Interviewer: The target is thiosulfate sulfurtransferase like domain containing 1, from Gnathostomata: MADTAQAIISYEELKQLLGSRNIHLFDVRSPEEVGRGKILDSVNIPVDEVEMALKMDPEAFRKKYKVEKPTQQDTNIVFHCQMGMRGAQALTTAQSLGYSRARHFSGGYKEWSDKEGK

The starting antibody Fv, numbered sequentially along each chain, is: VH: EVQLVESGGGVVQPGGSLRLSCAASGFTFSNTLIHWVRQAPGKGLEWVSVIFVRLNIIYYADSVKGRFSISRDDSKNSLYLQMNSLRTEDTALYYCAKNEFKENIKNDYDAIYLEVWGQGTTVTVSS VL: QSVLTQPPSASGTPGQRVTISCSGSSSDMELLAINWYQQLPGTAPKLLIYSNNKRPSGVPDRFSGSKSGTSASLAISGLQSEDEADYYCAAADGDLRTVFGGGTKLTVL

Predicted structure:
């Protein structure tokens, strides 16, 4: 199917995209984990909700998550979790639903918080 | 029924190359993580690398990054570890080990454990 | 990166209870799930405990795991001569990595 060699985004690229506000960043951790700390501007969609969320019509998505739903053609859709496994699951789900350009920040909040000193 | 068999070990001089194989049977190869773990003589276990086969997502330990690479042959249910620029500290027994990719993971911290191990293949790097 | 520290050795006599500790940095250890591997002499490691305290099928209930704060423990009750082995704790460590403790050699006297 699609070449997944480009499915991973680095900390440096993620930081650039966040700075330019050119990203849909979805944190697939539990709400409890997000409450203890999150990447600024990330939107929480727990991993077990990802399929439902991406199947919603855009208006329902906007109402629930308070951001615009990404289109399947969007290039800067990024999933992350704490350390990579749930983010990989979310990416698998998104790709099966036609989001072929979605990517994964595999180091997750652990890498982010370590590098940010938080 | 689940088995992993390593092969391709041998003796090589520093700076040399070697390719290890991990042949898998008894499970769906695409829905797994396969790890390489090594053990130097008389020493403990050291994680080397992982591949999540479905997405071809690969990570390496810092000590081997840039020198080792993973490839696969899905028709043979096999992974390969290409080891270049070998150093004496790479001398070890090399295992491959399986970690099932589970649906509906609730916690990343619980998801990584090595359920099935091969018996290992020995790599000796000596001058 | 995370570091898991184990005592290099432990010992006991048959029938006794022995514990093996695994400690890590306080900032990460509370969140980690600790796994334990048994390596009998001359053999490959075998998963003994996962998710802090769960046993795979076939592992006797005299093996148990626990975790409190920054420390995890493997307990072996009713110690038997065949329990003489190296024991490793391990945890996930970002980017799908695994970190292992240094291992504990258990001697059955």
């Amino acid at each position: 199917m699609a070449d997944t060699a480009q499915a991973i985004i680095s900390y440096e690229e993620l930081k650039q995209l966040l700075g330019s506000r050119n990203i849909h960043l979805f944190d697939v951790r539990s709400p409890e984990e997000v409450g203890r700390g999150k990447i600024l501007d990330s939107v929480n969609i727990p991993v077990d909700e990802v399929e439902m969320a991406l199947k919603m019509d855009p208006e329902a998505f906007r109402k629930k998550y308070k951001v615009e739903k990404p289109t399947q053609q969007d290039t800067n859709i990024v999933f992350h979790c704490q350390m990579g496994m749930r983010g990989a699951q979310a990416l698998t789900t998104a790709q099966s639903l036609g989001y072929s350009r979605a990517r994964h920040f595999s180091g997750g909040y652990k890498e982010w918080s370590d590098k940010e000193g938080k | 029924e689940v088995q992993l068999v390593e092969s391709g070990g041998g003796v090589v001089q520093p700076g040399g190359s070697l390719r290890l194989s991990c042949a898998a049977s008894g499970f769906t190869f695409s829905n797994t993580l396969i790890h390489w773990v090594r053990q130097a003589p008389g020493k403990g276990l050291e994680w080397v690398s992982v591949i999540f086969v479905r997405l071809n997502i690969i990570y390496y330990a810092d000590s081997v990054k840039g020198r080792f690479s993973i490839s696969r042959d899905d028709s043979k249910n096999s992974l390969y570890l290409q080891m270049n620029s070998l150093r004496t500290e790479d001398t070890a027994l090399y295992y491959c080990a399986k970690n099932e990719f589970k649906e509906n993971i609730k916690n990343d911290y619980d998801a990584i454990y090595l359920e099935v191990w091969g018996q290992g293949t020995t790599v000796t790097v000596s001058s | 990166q995370s570091v898991l520290t184990q005592p290099p050795s432990a010992s006991g006599t048959p029938g006794q209870r022995v514990t093996i500790s695994c400690s890590g940095s306080s900032s990460d250890m509370e969140l980690l799930a600790i796994n334990w591997y048994q390596q009998l002499p001359g053999t490959a490691p075998k998963l003994l405990i996962y998710s802090n305290n769960k046993r795979p099928s076939g592992v006797p209930d005299r093996f148990s795991g626990s975790k409190s704060g920054t420390s995890a423990s493997l307990a072996i009750s009713g110690l038997q001569s065949e329990d003489e082995a190296d024991y490793y704790c391990a945890a996930a460590d970002g980017d799908l990595r695994t970190v292992f403790g240094g291992g504990t050699k258990l001697t059955v006297l």

All structures and outcomes here are predictions, with no measured affinities behind them.

The first candidate is light-chain A92V, in CDR-L3, where the alanine only grazes target Met83. What happens?

Designer: The swap is computed to be unfavorable. The model cannot place the antibody with confidence, so there are no new contacts to read. Branched valine may crowd the loop. The starting design remains the current lead.

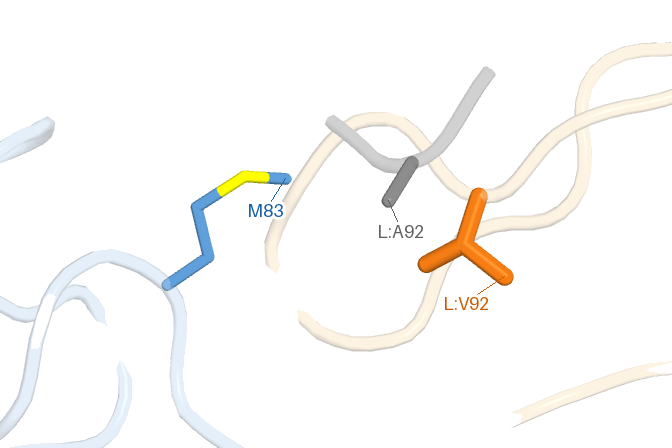
Light-chain A92V beside target Met83, with the old side chain in gray, the new one in orange and target residues in blue. In every panel, a dashed line is a polar contact in that particular model; the text follows the consensus of the predictions, so the two can differ.

Interviewer: What about heavy-chain N56H with K106R? Asn56, in CDR-H2, brushes target Thr4, and Lys106, in CDR-H3, makes a backbone hydrogen bond to target Arg86.

Designer: Together they are computed to be unfavorable. No reliable binding pose emerges, and neither swap can be singled out.

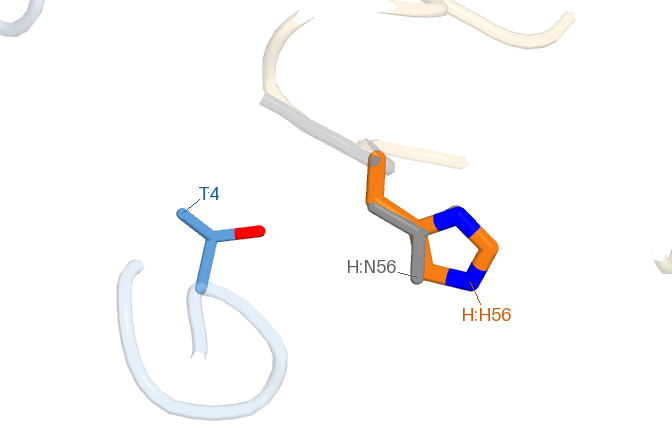
Heavy-chain N56H near target Thr4, with the variant laid onto the earlier pose.

Interviewer: Next come light-chain G94F and L96I, both in CDR-L3. Gly94 lightly touches target Met83 and Lys110, while Leu96 rests against target Gly84 and Met85.

Designer: This candidate is computed to be strongly unfavorable, and its placement is uncertain. A rigid ring at 94 or branching near the backbone at 96 might fit poorly, but the two are not separated.

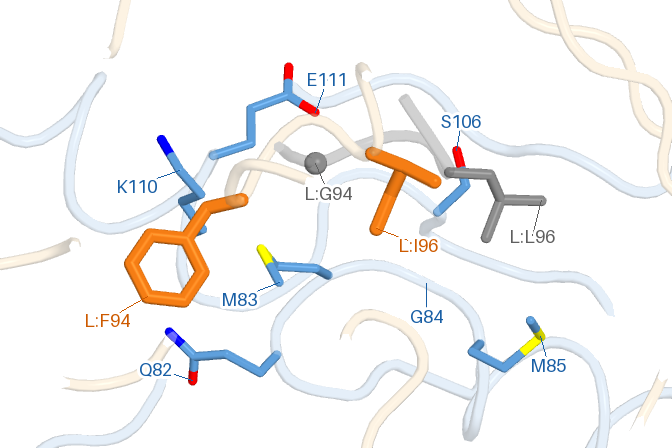
Light-chain G94F and L96I around target Met83, Gly84, Met85 and Lys110, with the variant laid onto the earlier pose.

Interviewer: Take heavy-chain F101Y with light-chain D95L. Phe101, in CDR-H3, lies against target Met85, Ala88 and Gln89. Asp95 hydrogen-bonds to target Ser106 and the Gly107 backbone, close to the like-charged Glu111.

Designer: The pair is computed to be unfavorable, again without a dependable pose. Leucine cannot make the aspartate's side-chain hydrogen bonds, and tyrosine brings a hydroxyl to a largely greasy contact. Either could be costly.

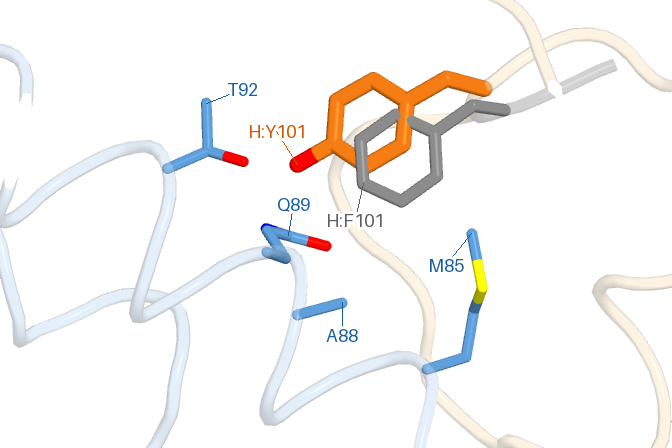
Heavy-chain F101Y with target Met85, Ala88, Gln89 and Thr92.

Interviewer: And heavy-chain N56F with I112V? Asn56 has its faint contact with target Thr4, and Ile112, in CDR-H3, leans on target Met85.

Designer: That combination is computed to be very unfavorable. With the binding mode unresolved, I can only suggest that valine covers Met85 less well, or that the loop does not tolerate the ring at 56.

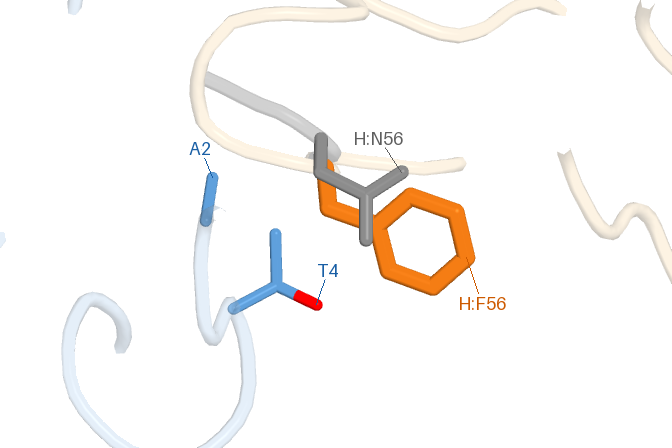
Heavy-chain N56F near target Ala2 and Thr4.

Interviewer: Now light-chain D93G and G94I. Asp93 forms a salt bridge with target Lys110, and Gly94 skims that lysine and Met83.

Designer: These swaps are computed to be favorable, and both enter the current lead. Gly93 gives up the salt bridge and just grazes Met83, while Ile94 nestles against target Met83, Gly107 and Lys110. Isoleucine plausibly fills space beside the methionine and the lysine's hydrocarbon stem, with glycine letting the loop adjust, though the credit is shared.

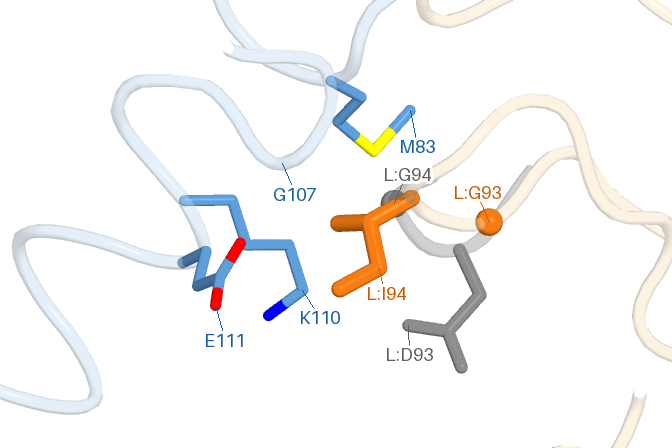
Light-chain D93G and G94I with target Met83, Gly107, Lys110 and Glu111.

Interviewer: How does heavy-chain N107Q fare? This CDR-H3 asparagine has only marginal contact with target Arg86.

Designer: The longer amide is computed to be unfavorable. It merely brushes target Glu33 and Arg86, and light-chain Ile94 loses its packing against Met83. The extra length may shift the fit without adding a firm contact.

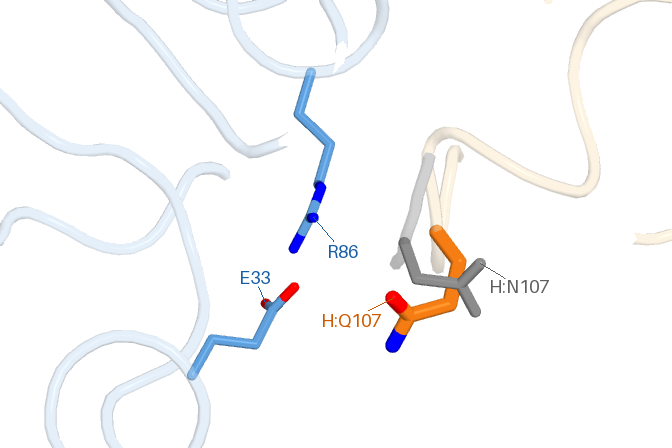
Heavy-chain N107Q with target Glu33 and Arg86.

Interviewer: In the same loop, heavy-chain Glu103 hardly reaches target Gln89. What does E103T do?

Designer: It is computed to be about neutral, so the current lead stands. Thr103 gains a backbone hydrogen bond to Gln89, which apparently is not enough to matter here.

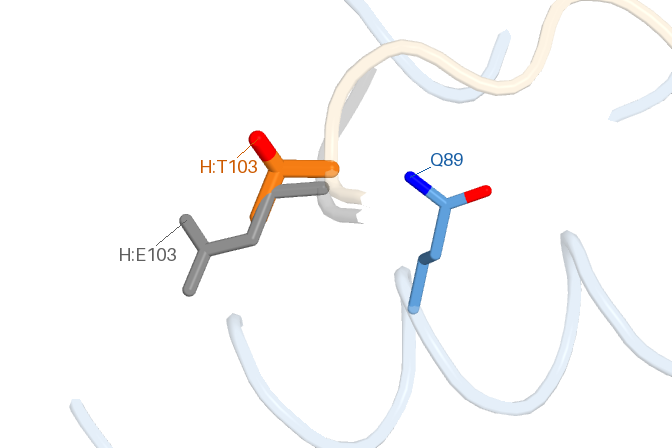
Heavy-chain E103T beside target Gln89.

Interviewer: Consider heavy-chain L55H with N56L. Leu55 sits against Ala88 and Leu91 on a target helix, and Asn56 grazes target Thr4.

Designer: The result is computed to be strongly unfavorable, with no trustworthy pose. Polar histidine may suit that hydrophobic patch poorly. However, all three candidates replacing Asn56 fare badly, always alongside another swap, so it is a suspect too.

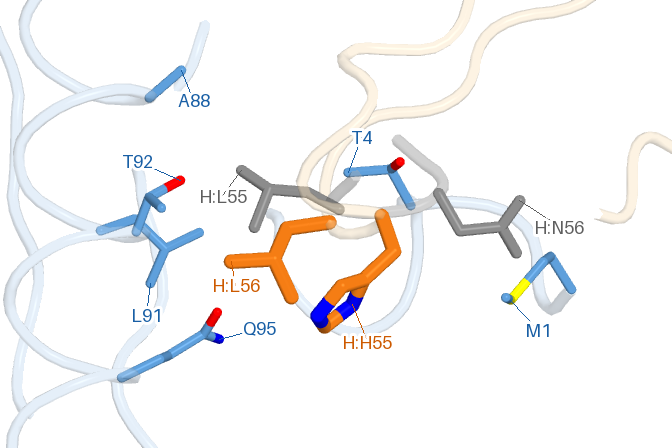
Heavy-chain L55H and N56L with target Thr4, Ala88, Leu91 and Thr92.

Interviewer: What about heavy-chain E103G with light-chain L96F? Glu103 is at the fringe of target Gln89, and Leu96 contacts target Gly84 and Met85.

Designer: This pairing is computed to be favorable and becomes the current lead. Gly103 makes a backbone hydrogen bond to Gln89. Phe96 keeps the leucine's contacts and extends to target Ala88 and His104. Meanwhile, heavy-chain Asp108 loses contact with Met85, and light-chain Asp95 loses a backbone bond to Met83. Since Thr103 also bonds to Gln89 without benefit, I suspect the ring's broader coverage, but it is not tested alone.

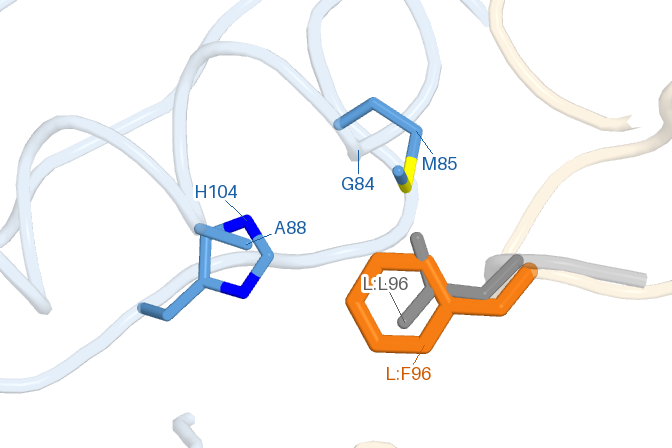
Light-chain L96F with target Gly84, Met85, Ala88 and His104.

Interviewer: Then light-chain D95H. The aspartate still bonds to target Ser106 and the Gly107 backbone, near Glu111.

Designer: Histidine is computed to be favorable and joins the current lead. It keeps the Ser106 bond and drops the one to Gly107, while heavy-chain Phe52 gains contact with target Met85. The likely benefit is removing a negative charge beside Glu111 while still hydrogen-bonding, which the earlier leucine could not do.

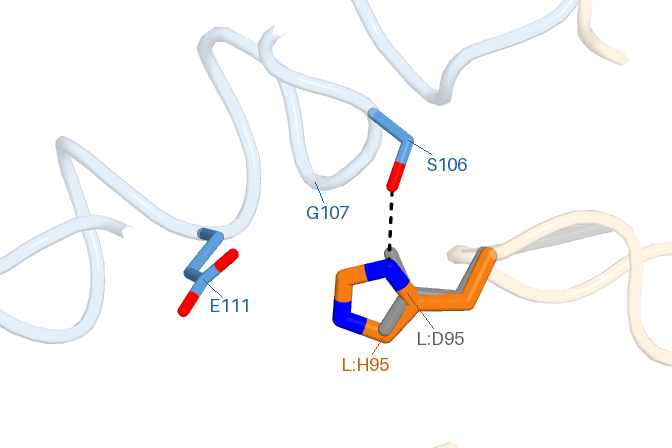
Light-chain D95H with target Ser106, Gly107 and Glu111.

Interviewer: Heavy-chain D110S comes with light-chain L31R, in CDR-H3 and CDR-L1 respectively. Neither original residue touches the target consistently.

Designer: The two are computed to be unfavorable. Ser110 makes no lasting contact either, and Arg31 lands near target Arg36, another positive charge. Heavy-chain Asp108 regains Met85, but heavy-chain Phe52 loses it, and light-chain Leu32 loses Met83. Charge repulsion or a shifted loop could be responsible.

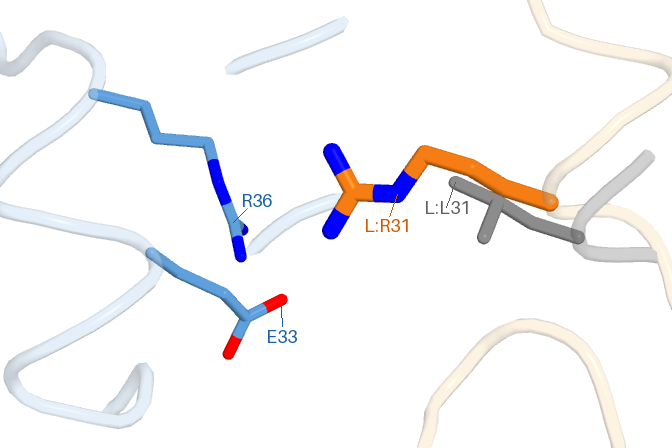
Light-chain L31R with target Glu33 and Arg36.

Interviewer: And light-chain L31R alone, replacing that same noncontacting leucine?

Designer: It is computed to make little difference and is not kept. Arg31 still sits near Arg36, so that repulsion seems tolerable. This points to heavy-chain D110S, alone or in combination, as the previous candidate's problem. Asp110 may help shape its loop.

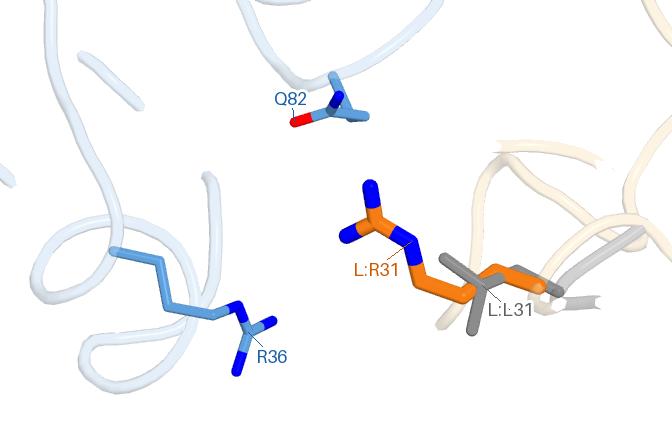
Light-chain L31R with target Arg36 and Gln82.

Interviewer: Heavy-chain Ile105 lies against target Met85 and Arg86, and its backbone hydrogen-bonds to Gln89. What follows from I105P?

Designer: Proline is computed to be unfavorable. It retains the packing but loses the hydrogen bond, probably because it has no backbone NH to donate. Heavy-chain Phe52 also loses Met85, and added contacts from heavy-chain Asp108 to Met85 and light-chain His95 to Ser106 evidently do not compensate.

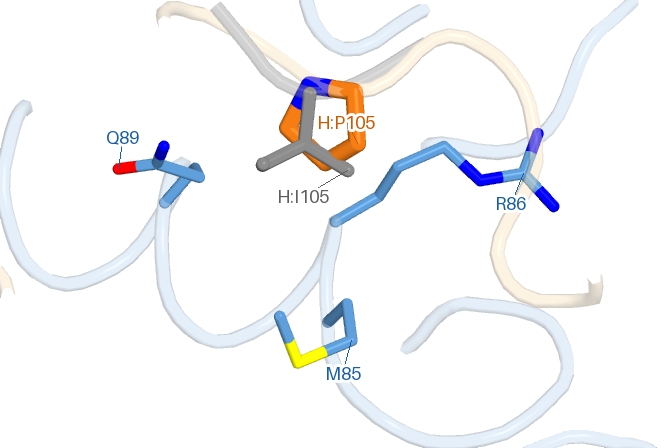
Heavy-chain I105P with target Met85, Arg86 and Gln89.

Interviewer: Take heavy-chain L33I with D108Y. Leu33, in CDR-H1, touches target Met85. Asp108 contacts target Cys81, Met83 and Arg86, hydrogen-bonds to the backbone of Gln82, Met83 and Arg86, and forms a salt bridge with Arg86.

Designer: This candidate is computed to be heavily unfavorable. Ile33 still touches Met85, but Tyr108 moves to target Glu32 and Glu33, hydrogen-bonding to Glu32. Heavy-chain Asp110 now bonds to the Met83 and Gly84 backbone, while heavy-chain Tyr109 loses Gln82 and Met83, and Phe52 loses Met85. The target loop seems to cradle a small carboxylate, so the bulky, neutral tyrosine is the likelier cause, although it is not isolated.

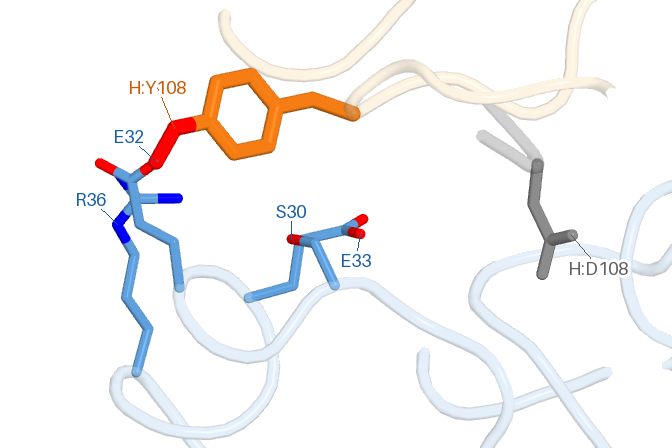
Heavy-chain D108Y with target Ser30, Glu32, Glu33 and Arg36, with the old binder laid onto the new pose.

Interviewer: What of heavy-chain L55V with Y59Q, both in CDR-H2? Leu55 now covers target Ala88, Leu91 and Thr92, and Tyr59 both rests on and hydrogen-bonds to target Ser106.

Designer: They are computed to be unfavorable. Val55 no longer reaches Ala88, Gln59 keeps only the hydrogen bond, and heavy-chain Phe52 loses Met85. Light-chain His95 gains packing on Ser106 and bonds to Glu111 and the Met83 backbone, but the lost coverage appears to outweigh these.

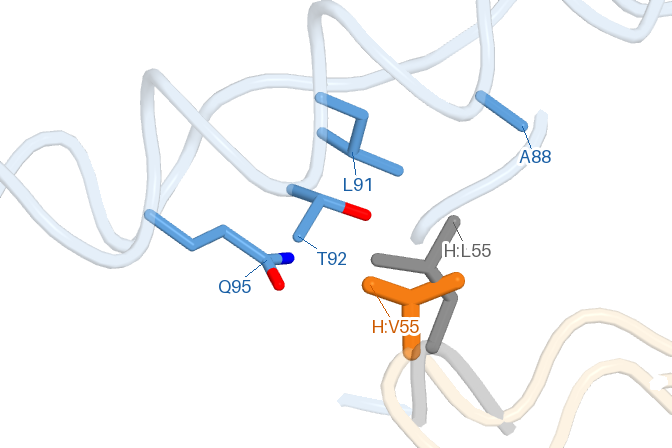
Heavy-chain L55V with target Ala88, Leu91, Thr92 and Gln95.

Interviewer: Which design is best overall?

Designer: The one carrying heavy-chain E103G and light-chain D93G, G94I, D95H and L96F. It is computed to be far more favorable than the start, with a confidently predicted interface. Its sequence is: VH: EVQLVESGGGVVQPGGSLRLSCAASGFTFSNTLIHWVRQAPGKGLEWVSVIFVRLNIIYYADSVKGRFSISRDDSKNSLYLQMNSLRTEDTALYYCAKNEFKGNIKNDYDAIYLEVWGQGTTVTVSS VL: QSVLTQPPSASGTPGQRVTISCSGSSSDMELLAINWYQQLPGTAPKLLIYSNNKRPSGVPDRFSGSKSGTSASLAISGLQSEDEADYYCAAAGIHFRTVFGGGTKLTVL

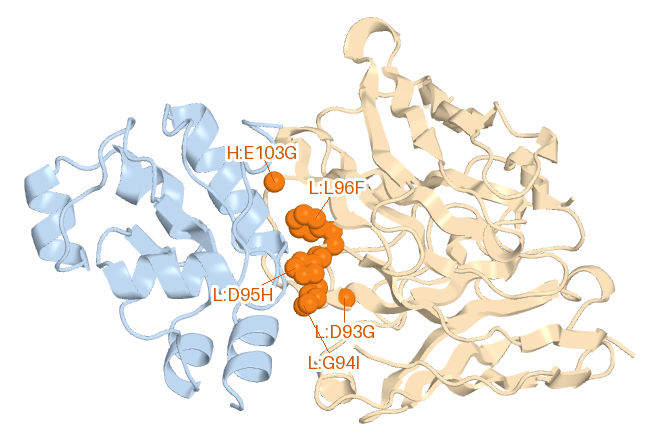
The whole final complex, with the target in pale blue, the binder in pale orange and side chains that differ from the start as orange spheres.

Interviewer: So what does this target want from a binder?

Designer: The predictions center on the target's Cys81 to Gly84 loop and the helix that follows. They favor a small acidic side chain, heavy-chain Asp108, meeting that loop's backbone and Arg86. Around target Met85 they favor hydrophobic cover, supplied by heavy-chain Leu33, Phe52, Phe101 and Ile105 and light-chain Phe96. Heavy-chain Tyr109 and light-chain Ile94 cover Met83, heavy-chain Leu55 spans Ala88, Leu91 and Thr92, and the CDR-H3 backbone bonds to Gln89.

Target Ser106 suits hydrogen-bonding rings, here heavy-chain Tyr59 and light-chain His95, with no negative charge beside Glu111. At the edges, modelled salt bridges join heavy-chain Lys106 to target Asp48 and light-chain Asp28 to target Lys110.

The predictions argue against heavy-chain proline at 105, glutamine at 107 and light-chain valine at 92. More tentatively, because the swaps come in pairs, they favor avoiding bulk at heavy-chain 108, smaller side chains at heavy-chain 55 and 59, and replacement of heavy-chain Asn56 or Asp110, even though those two contact the target little or not at all.